Side-chain preferences in a minibinder designed against a Chloroflexota cupin

The target is a cupin from Chloroflexota: MRQTTRSQQTTVRVVRWRGGQHPTLALMKQNLENHGLRPFKWSKQANYRYGVRSHGYTKSLYCVEGSVEIFVPESRQRITLRVGDRVDIPKGVRHSITVGQNGATCLEGTPARHRPRALATQSS

The starting design is an 89-residue minibinder: GLSFEEKLAIVIKLMAKEEKVSEKELDKLGKLIVKYHKKGKMSENALNFYNDFSREVDEVAAAGEKATKDQISKGYLMFADVADDILDQ

Here is the predicted structure of the unmutated complex.
Amino acid sequence: MRQTTRSQQTTVRVVRWRGGQHPTLALMKQNLENHGLRPFKWSKQANYRYGVRSHGYTKSLYCVEGSVEIFVPESRQRITLRVGDRVDIPKGVRHSITVGQNGATCLEGTPARHRPRALATQSS
Amino acid sequence: GLSFEEKLAIVIKLMAKEEKVSEKELDKLGKLIVKYHKKGKMSENALNFYNDFSREVDEVAAAGEKATKDQISKGYLMFADVADDILDQ
């Protein structure tokens, strides 16, 4: 089953937390790992901004603490993630991330075997 | 304080150890990134990655050996994003 709910080239997929359990770091990490993603956690202070970028791979982002806002210029999607919410950002979709006014901790998942092409072309 | 290049050298050592990649290969890519930035040869996407990466370098270098594995791994991914975008130009 495809997990995208919209066009993969212009929008992101948002999954709001709806389980009967509280959204815990362990559950969010397990969800990423069950989908073959390598999880890593980061925290940033209020109003920190990751500028507009796109990636050559799909990535997922959970909000673990606080809040973040994802902005997708091409589709004009503006999404606030609260604790337990996830966004799936397809390859090539430009987006920015702004940390909410109380800071945020996020759990980011990327392909476990993702390697920079620059290192692959220099293989030794 | 330290120059960006000096901070990047610290971070490259940490990334090489944590991600189990060649320090020499990362150093070559780091020099490429700095060269492209100084010459104004970065695309908009590469420059946005570079700006975010440079802030991450500041944080990781300041933490030094106290940087967490996740912090170092995030830095490595951002480093790779800059390098890959430059190569796509």
């Amino acid at each position: 089953m495809r997990q995208t709910t919209r066009s993969q080239q212009t929008t992101v997929r948002v999954v709001r937390w709806r389980g009967g359990q509280h959204p815990t770091l362990a559950l969010m990490k397990q969800n990423l790992e069950n989908h073959g993603l390598r999880p890593f956690k980061w925290s940033k202070q209020a109003n920190y901004r990751y500028g507009v970028r796109s990636h050559g791979y799909t990535k997922s982002l959970y909000c673990v603490e606080g809040s973040v806002e994802i902005f997708v210029p091409e589709s004009r999607q503006r999404i606030t993630l609260r604790v337990g919410d996830r966004v799936d950002i397809p390859k090539g979709v430009r987006h920015s991330i702004t940390v909410g006014q109380n800071g945020a901790t996020c759990l980011e998942g990327t392909p476990a075997r993702h390697r920079p092409r620059a290192l692959a072309t220099q293989s030794s | 304080g330290l120059s960006f290049e000096e901070k990047l050298a610290i971070v490259i050592k940490l990334m090489a150890k944590e991600e189990k990649v060649s320090e020499k290969e990362l150093d070559k890519l780091g020099k490429l990134i700095v060269k492209y930035h100084k010459k104004g040869k970065m695309s908009e996407n590469a420059l946005n990655f570079y700006n975010d990466f440079s802030r991450e370098v500041d944080e990781v270098a300041a933490a030094g050996e106290k940087a967490t594995k996740d912090q170092i791994s995030k830095g490595y991914l951002m480093f790779a994003d800059v390098a890959d975008d430059i190569l796509d130009q």

Every structure here is a computed model, and every effect on binding is predicted from those models rather than measured.

The first round makes the swap K74→Q in the binder's fourth helix, where lysine lies against target F40, W42 and Y50 and forms a salt bridge with E108. The swap is predicted to weaken binding. Glutamine still touches F40 and W42 and hydrogen-bonds to Y50, so the cost may lie in losing lysine's charge or reach.

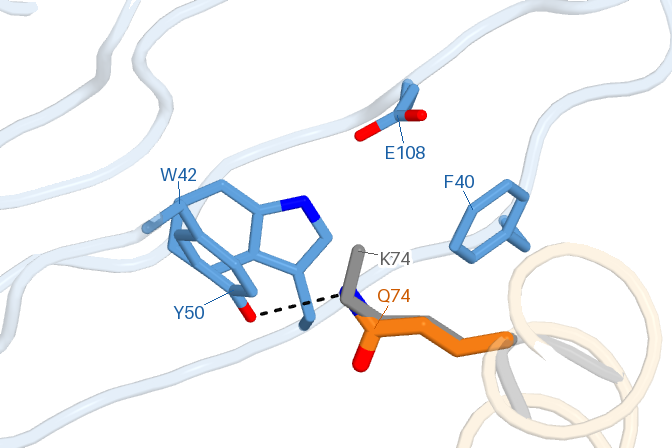
K74→Q beside target F40, W42, Y50 and E108, with the old side chain gray, the new one orange and target residues blue. Here and below, any dashes link polar atoms that lie close in one sampled model; a bond that most other predictions lack is treated as absent in the text.

E44→W alters a third-helix glutamate that only grazes target R94. This variant comes out behind in the prediction. Tryptophan rests against R94, but that contact may be worth less than a negative charge near the arginine.

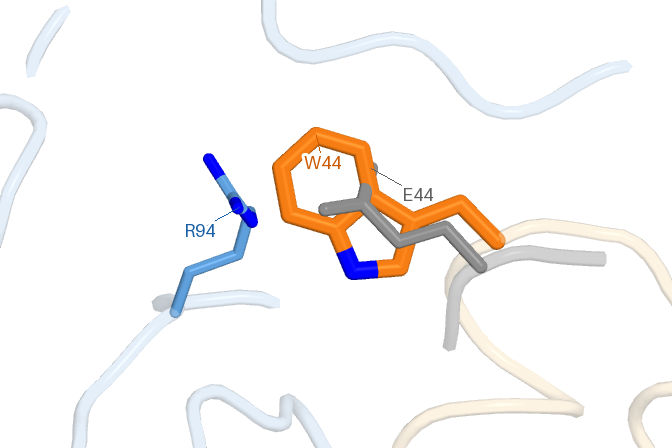
E44→W beside target R94.

In the first helix, E19→F replaces the salt-bridge partner of target R38 and is expected to hurt. The ring touches R38 without complementing its charge, a likely cost, and binder K74 also loses its bridge to target E108.

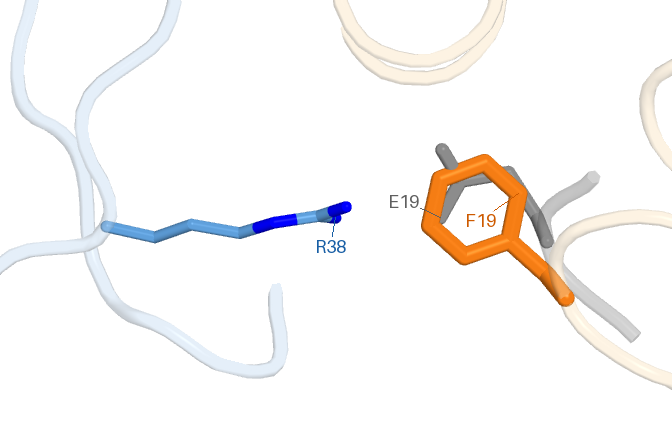
E19→F beside target R38.

D52→Q changes a third-helix aspartate that touches target Y50, hydrogen-bonds to the G51 backbone and pairs with R53. Predicted binding weakens. Glutamine keeps the Y50 and G51 contacts but loses the salt bridge, while binder N45 and N48 lose their bonds to the target backbone. The charge pair may hold this stretch of helix in register.

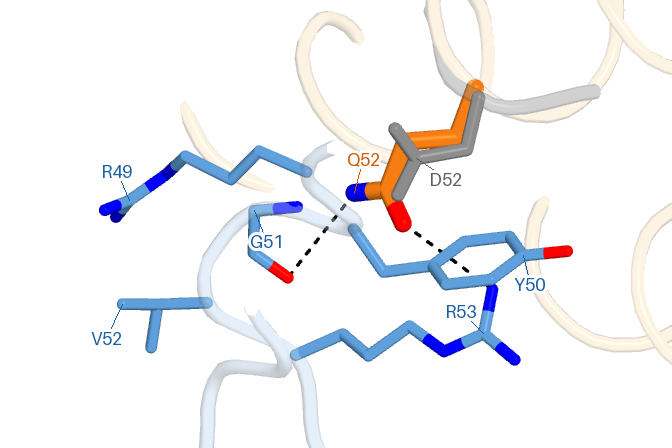
D52→Q near target Y50, G51 and R53.

The next round combines K74→W, at the lysine beside the target's aromatic patch, with D84→W, at a fourth-helix aspartate that touches target P116 and hydrogen-bonds to R117. The pair falls far behind in the prediction. W74 meets target W42, K44 and Y50, and W84 meets target G56 and H114 through P116, leaving R117. Bulk probably displaces the helix, though this round cannot divide the blame.

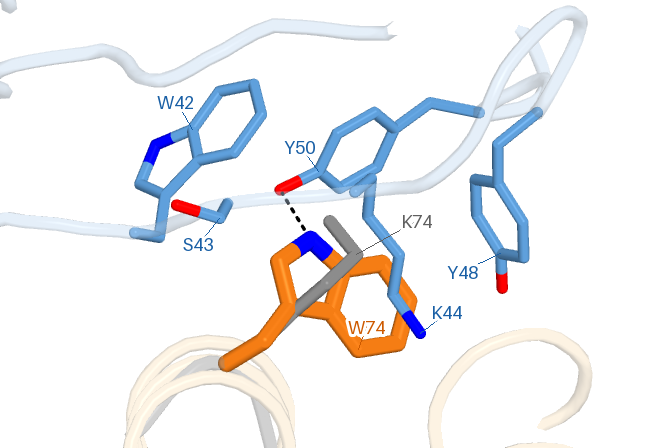
K74→W near target W42, K44 and Y50, with the old binder laid onto the new pose.

D81→F accompanies D84→W in another round. Binder D81 hydrogen-bonds to target H55 and Y57, one helical turn from where D84 holds target R117. Together the swaps are predicted to weaken binding greatly. The variant cannot be placed reliably on the target, so no contacts can explain the result.

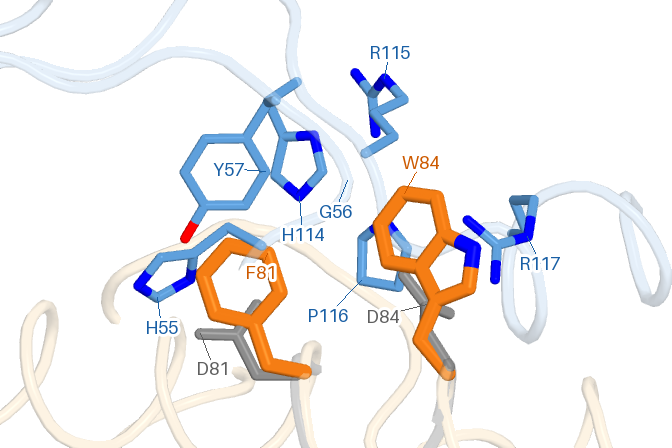
D81→F and D84→W near target H55, Y57 and R117, with the variant laid onto the earlier design's pose.

D52→Y returns to the aspartate paired with target R53, and is expected to hurt badly. Like glutamine, tyrosine keeps contact with target Y50 and G51 but forfeits the salt bridge; binder N45 and R55 lose bonds to the target backbone. Both substitutions suggest that a small, acidic side chain suits this site.

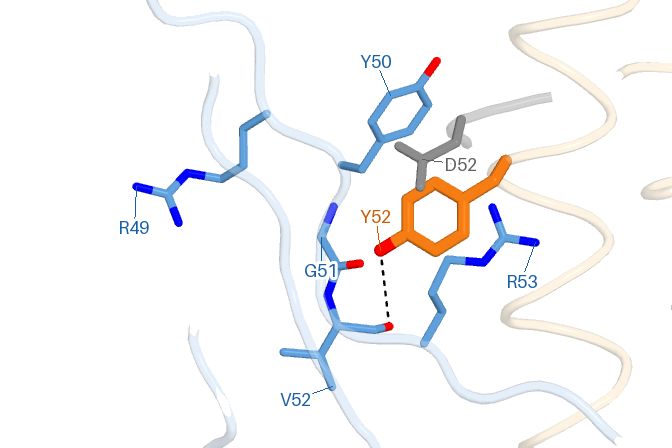
D52→Y near target Y50, G51 and R53.

D70→W replaces a fourth-helix residue that rests against target F40 and K41 and hydrogen-bonds to the K41 backbone. The prediction puts it behind the running best. Tryptophan touches the same residues without the hydrogen bond, which its extra surface apparently cannot repay.

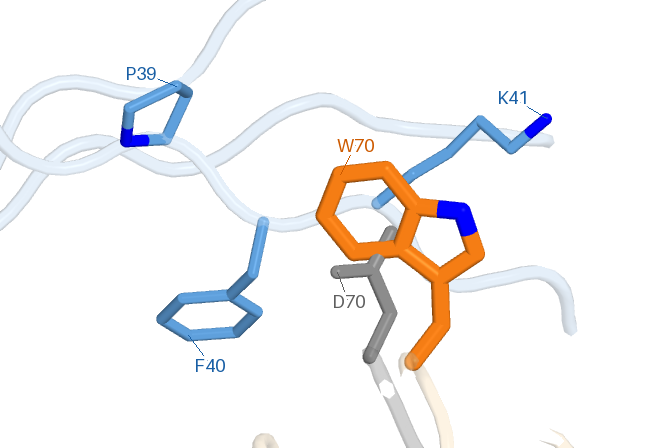
D70→W beside target P39, F40 and K41.

E59→P exchanges a third-helix glutamate that pairs with target K44. Much weaker binding is predicted. Proline makes no lasting target contact, and binder R55, K74 and D84 lose contacts too. Lacking a backbone amide hydrogen, proline may distort the helix as well as remove the charge.

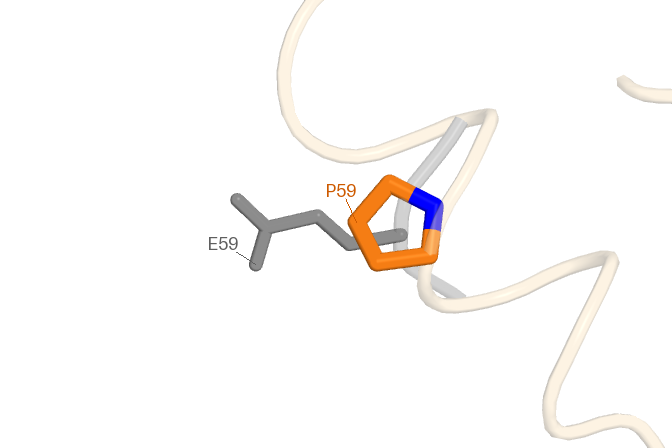
E59→P, with the old binder laid onto the new pose and no target residue close enough to draw.

K74→E and D81→N alter, respectively, the lysine paired with target E108 and the aspartate bonded to target H55 and Y57. The combination is expected to hurt severely. E74 retains only target F40, and N81 bonds only to target Y57. Repulsion from E108 and loss of the H55 bond are both plausible causes, but neither is isolated.

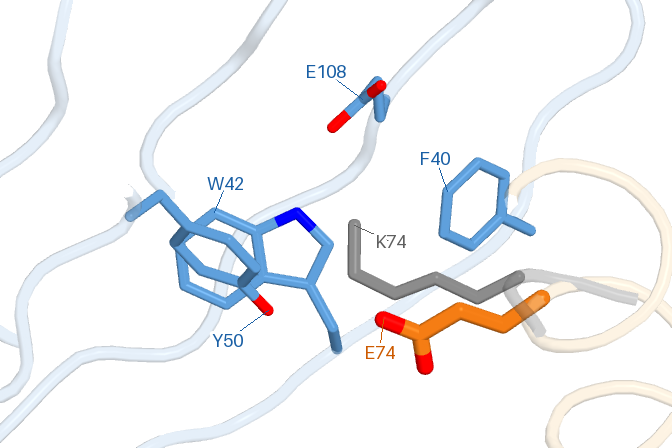
K74→E near target F40, W42, Y50 and E108.

D84→W now appears alone, replacing the aspartate beside target P116 and R117. It comes out far behind in the prediction. Tryptophan touches only target H114, the bonds to R117 vanish, and binder R55 and D70 lose hydrogen bonds. This target loop seems to favor a compact polar partner, which could account for much of the loss in both earlier pairs containing this swap.

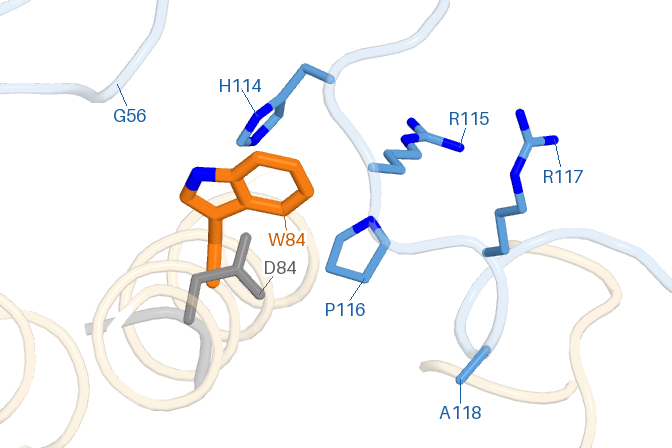
D84→W near target H114, P116 and R117.

With the starting design still the running best, L77→V shortens a fourth-helix leucine nestled among target F40, Y57, T110 and H114. The swap is predicted to strengthen binding and is carried forward. Valine keeps F40 and H114, while binder K74 trades its bridge to target E108 for a hydrogen bond to target Y50, despite nearing the like charge of target K44. A smaller side chain may let the helix settle, though the contacts give no clear explanation.

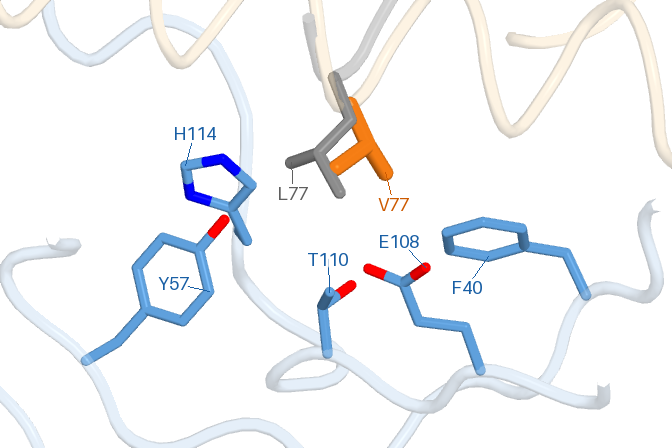
L77→V among target F40, Y57, T110 and H114.

On this new background, E59→Q neutralizes the glutamate paired with target K44. The change is expected to hurt. Glutamine still hydrogen-bonds to K44 and generally suits helices, so the charge itself appears to matter, apart from any distortion proline causes.

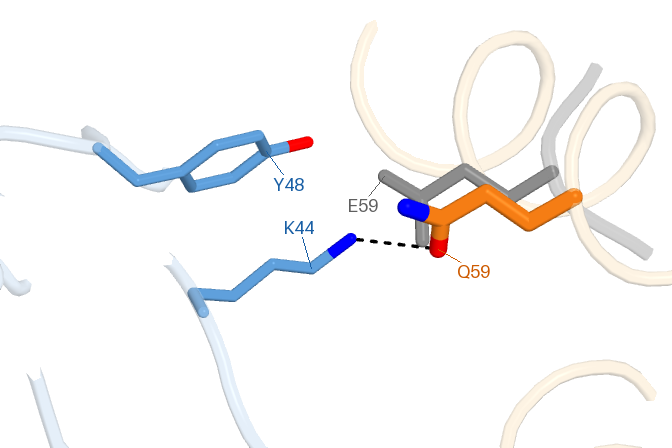
E59→Q beside target K44 and Y48.

S73→Y enlarges a fourth-helix serine that hydrogen-bonds to target R38. It comes out ahead in the prediction and joins V77 in the running best. Tyrosine gives up that bond and lies against target R38 and F40, where broad ring contact probably outweighs the loss.

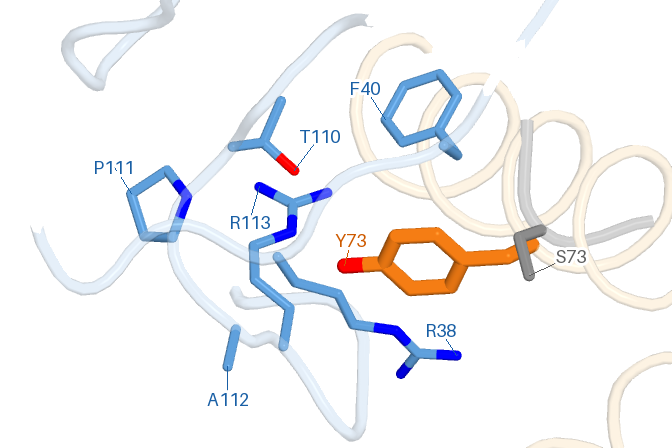
S73→Y near target R38 and F40.

N45→Q and Y76→F come together. Third-helix N45 hydrogen-bonds to the backbone of target S54, and fourth-helix Y76 leans on target R115 and P116. Predicted binding is essentially unchanged, and neither swap is kept. Q45 adds contact with target R53 and a further bond to S54, while F76 preserves tyrosine's contacts. A lost bond between binder R55 and the target R49 backbone may offset any gain.

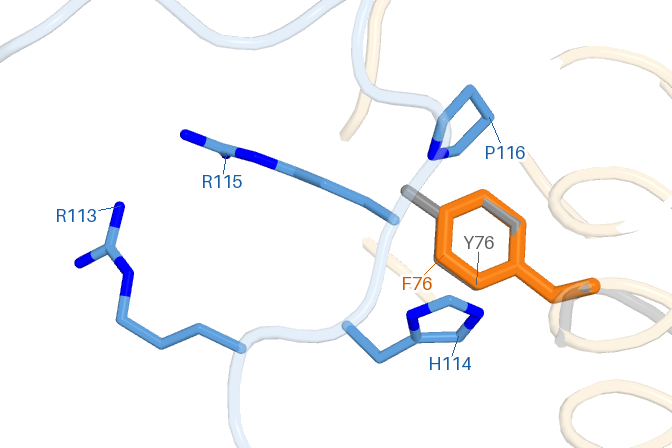
Y76→F beside target R115 and P116.

Near the binder's C-terminus, L87→I changes a leucine that just brushes target A118, and D88→V an aspartate paired with target R117. The variant draws level in the prediction, so the running best stands. Isoleucine sits against A118 and valine against R117, perhaps making up for the missing salt bridge.

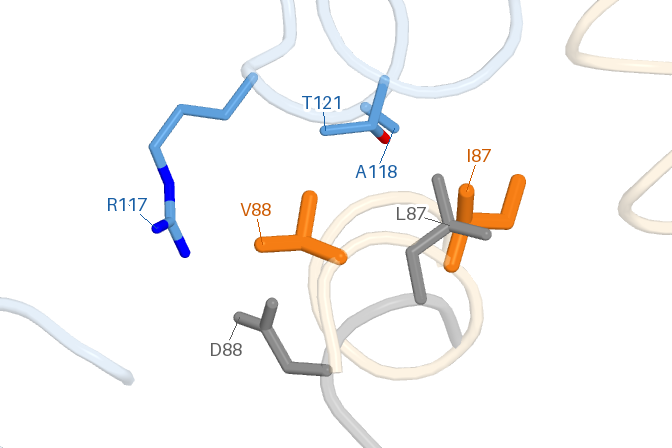
L87→I and D88→V near target R117, A118 and T121, with the old binder laid onto the new pose.

F49→N replaces a third-helix ring lying along target R53, S54 and H55, while Y76→F recurs beside target R115 and P116. The pair is predicted to weaken binding. N49 touches target R53 and bonds to the S54 backbone but leaves H55, and binder E56 loses its bridge to target K44. Since F76 again keeps its contacts, losing the ring at position 49 is the likelier cause, although that swap is never tested alone.

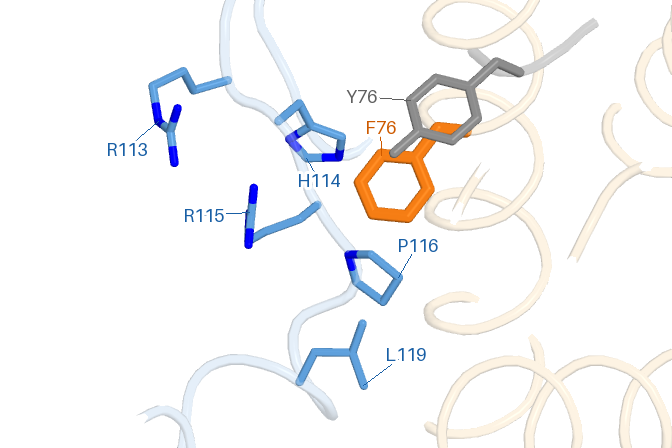
Y76→F near target R115, P116 and L119.

N48→T changes a third-helix asparagine bonded to the backbone of target V52, and D84→N changes the aspartate that now holds target R117 by both a backbone bond and a salt bridge. The pair is expected to help, and both swaps are kept. T48 retains the V52 bond and touches target G51. N84 loses the salt bridge but bonds to the backbones of target R115 and R117, plausibly because an amide can both donate and accept hydrogen bonds. Neither swap can be credited separately.

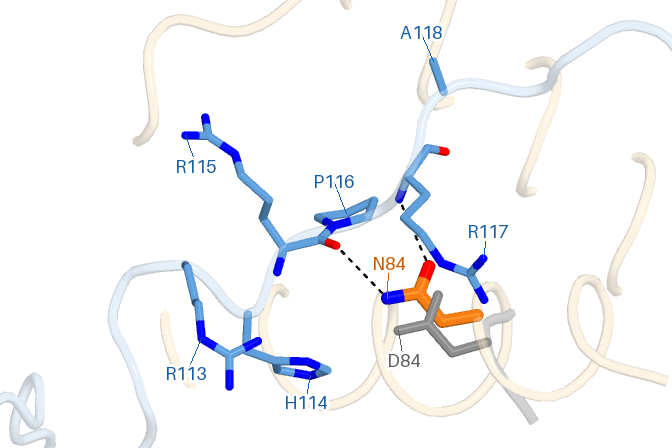
D84→N near target R115, P116 and R117.

The best design overall carries N48→T, S73→Y, L77→V and D84→N, and comes out far ahead of the start in the prediction, with a confidently modelled interface: GLSFEEKLAIVIKLMAKEEKVSEKELDKLGKLIVKYHKKGKMSENALTFYNDFSREVDEVAAAGEKATKDQIYKGYVMFADVANDILDQ

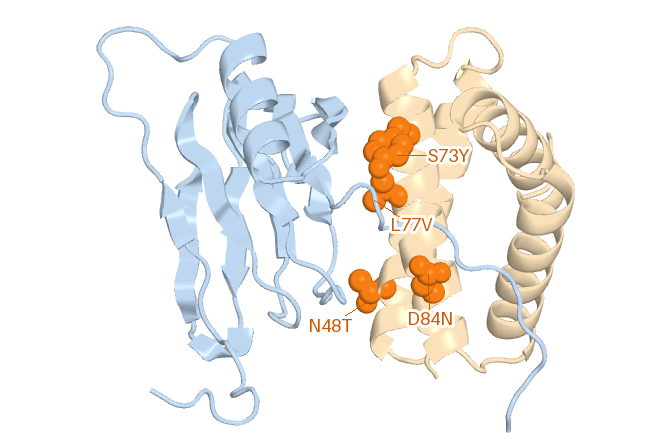
The final complex, with the target pale blue, the binder pale orange and side chains that differ from the start as orange spheres.

The predictions favor a binder whose third and fourth helices carry most of the interface, with acids facing the target's basic side chains: binder D52 against target R53, E56 and E59 against target K44, and first-helix E19 against target R38. Along exposed target backbone they favor compact hydrogen-bonding residues, such as binder T48, D70 and N84. They also prefer tyrosine at binder position 73, lysine at 74 and a small hydrophobic valine at 77, all around target F40. Binder F49 and D81 appear worth keeping beside target H55, on the evidence of paired swaps only, while positions 45, 76, 87 and 88 seem more tolerant. The predictions disfavor removing the charge at binder positions 19, 52 or 59, placing proline at 59, and substituting large aromatic rings for the acids at 19, 44, 52, 70 or 84.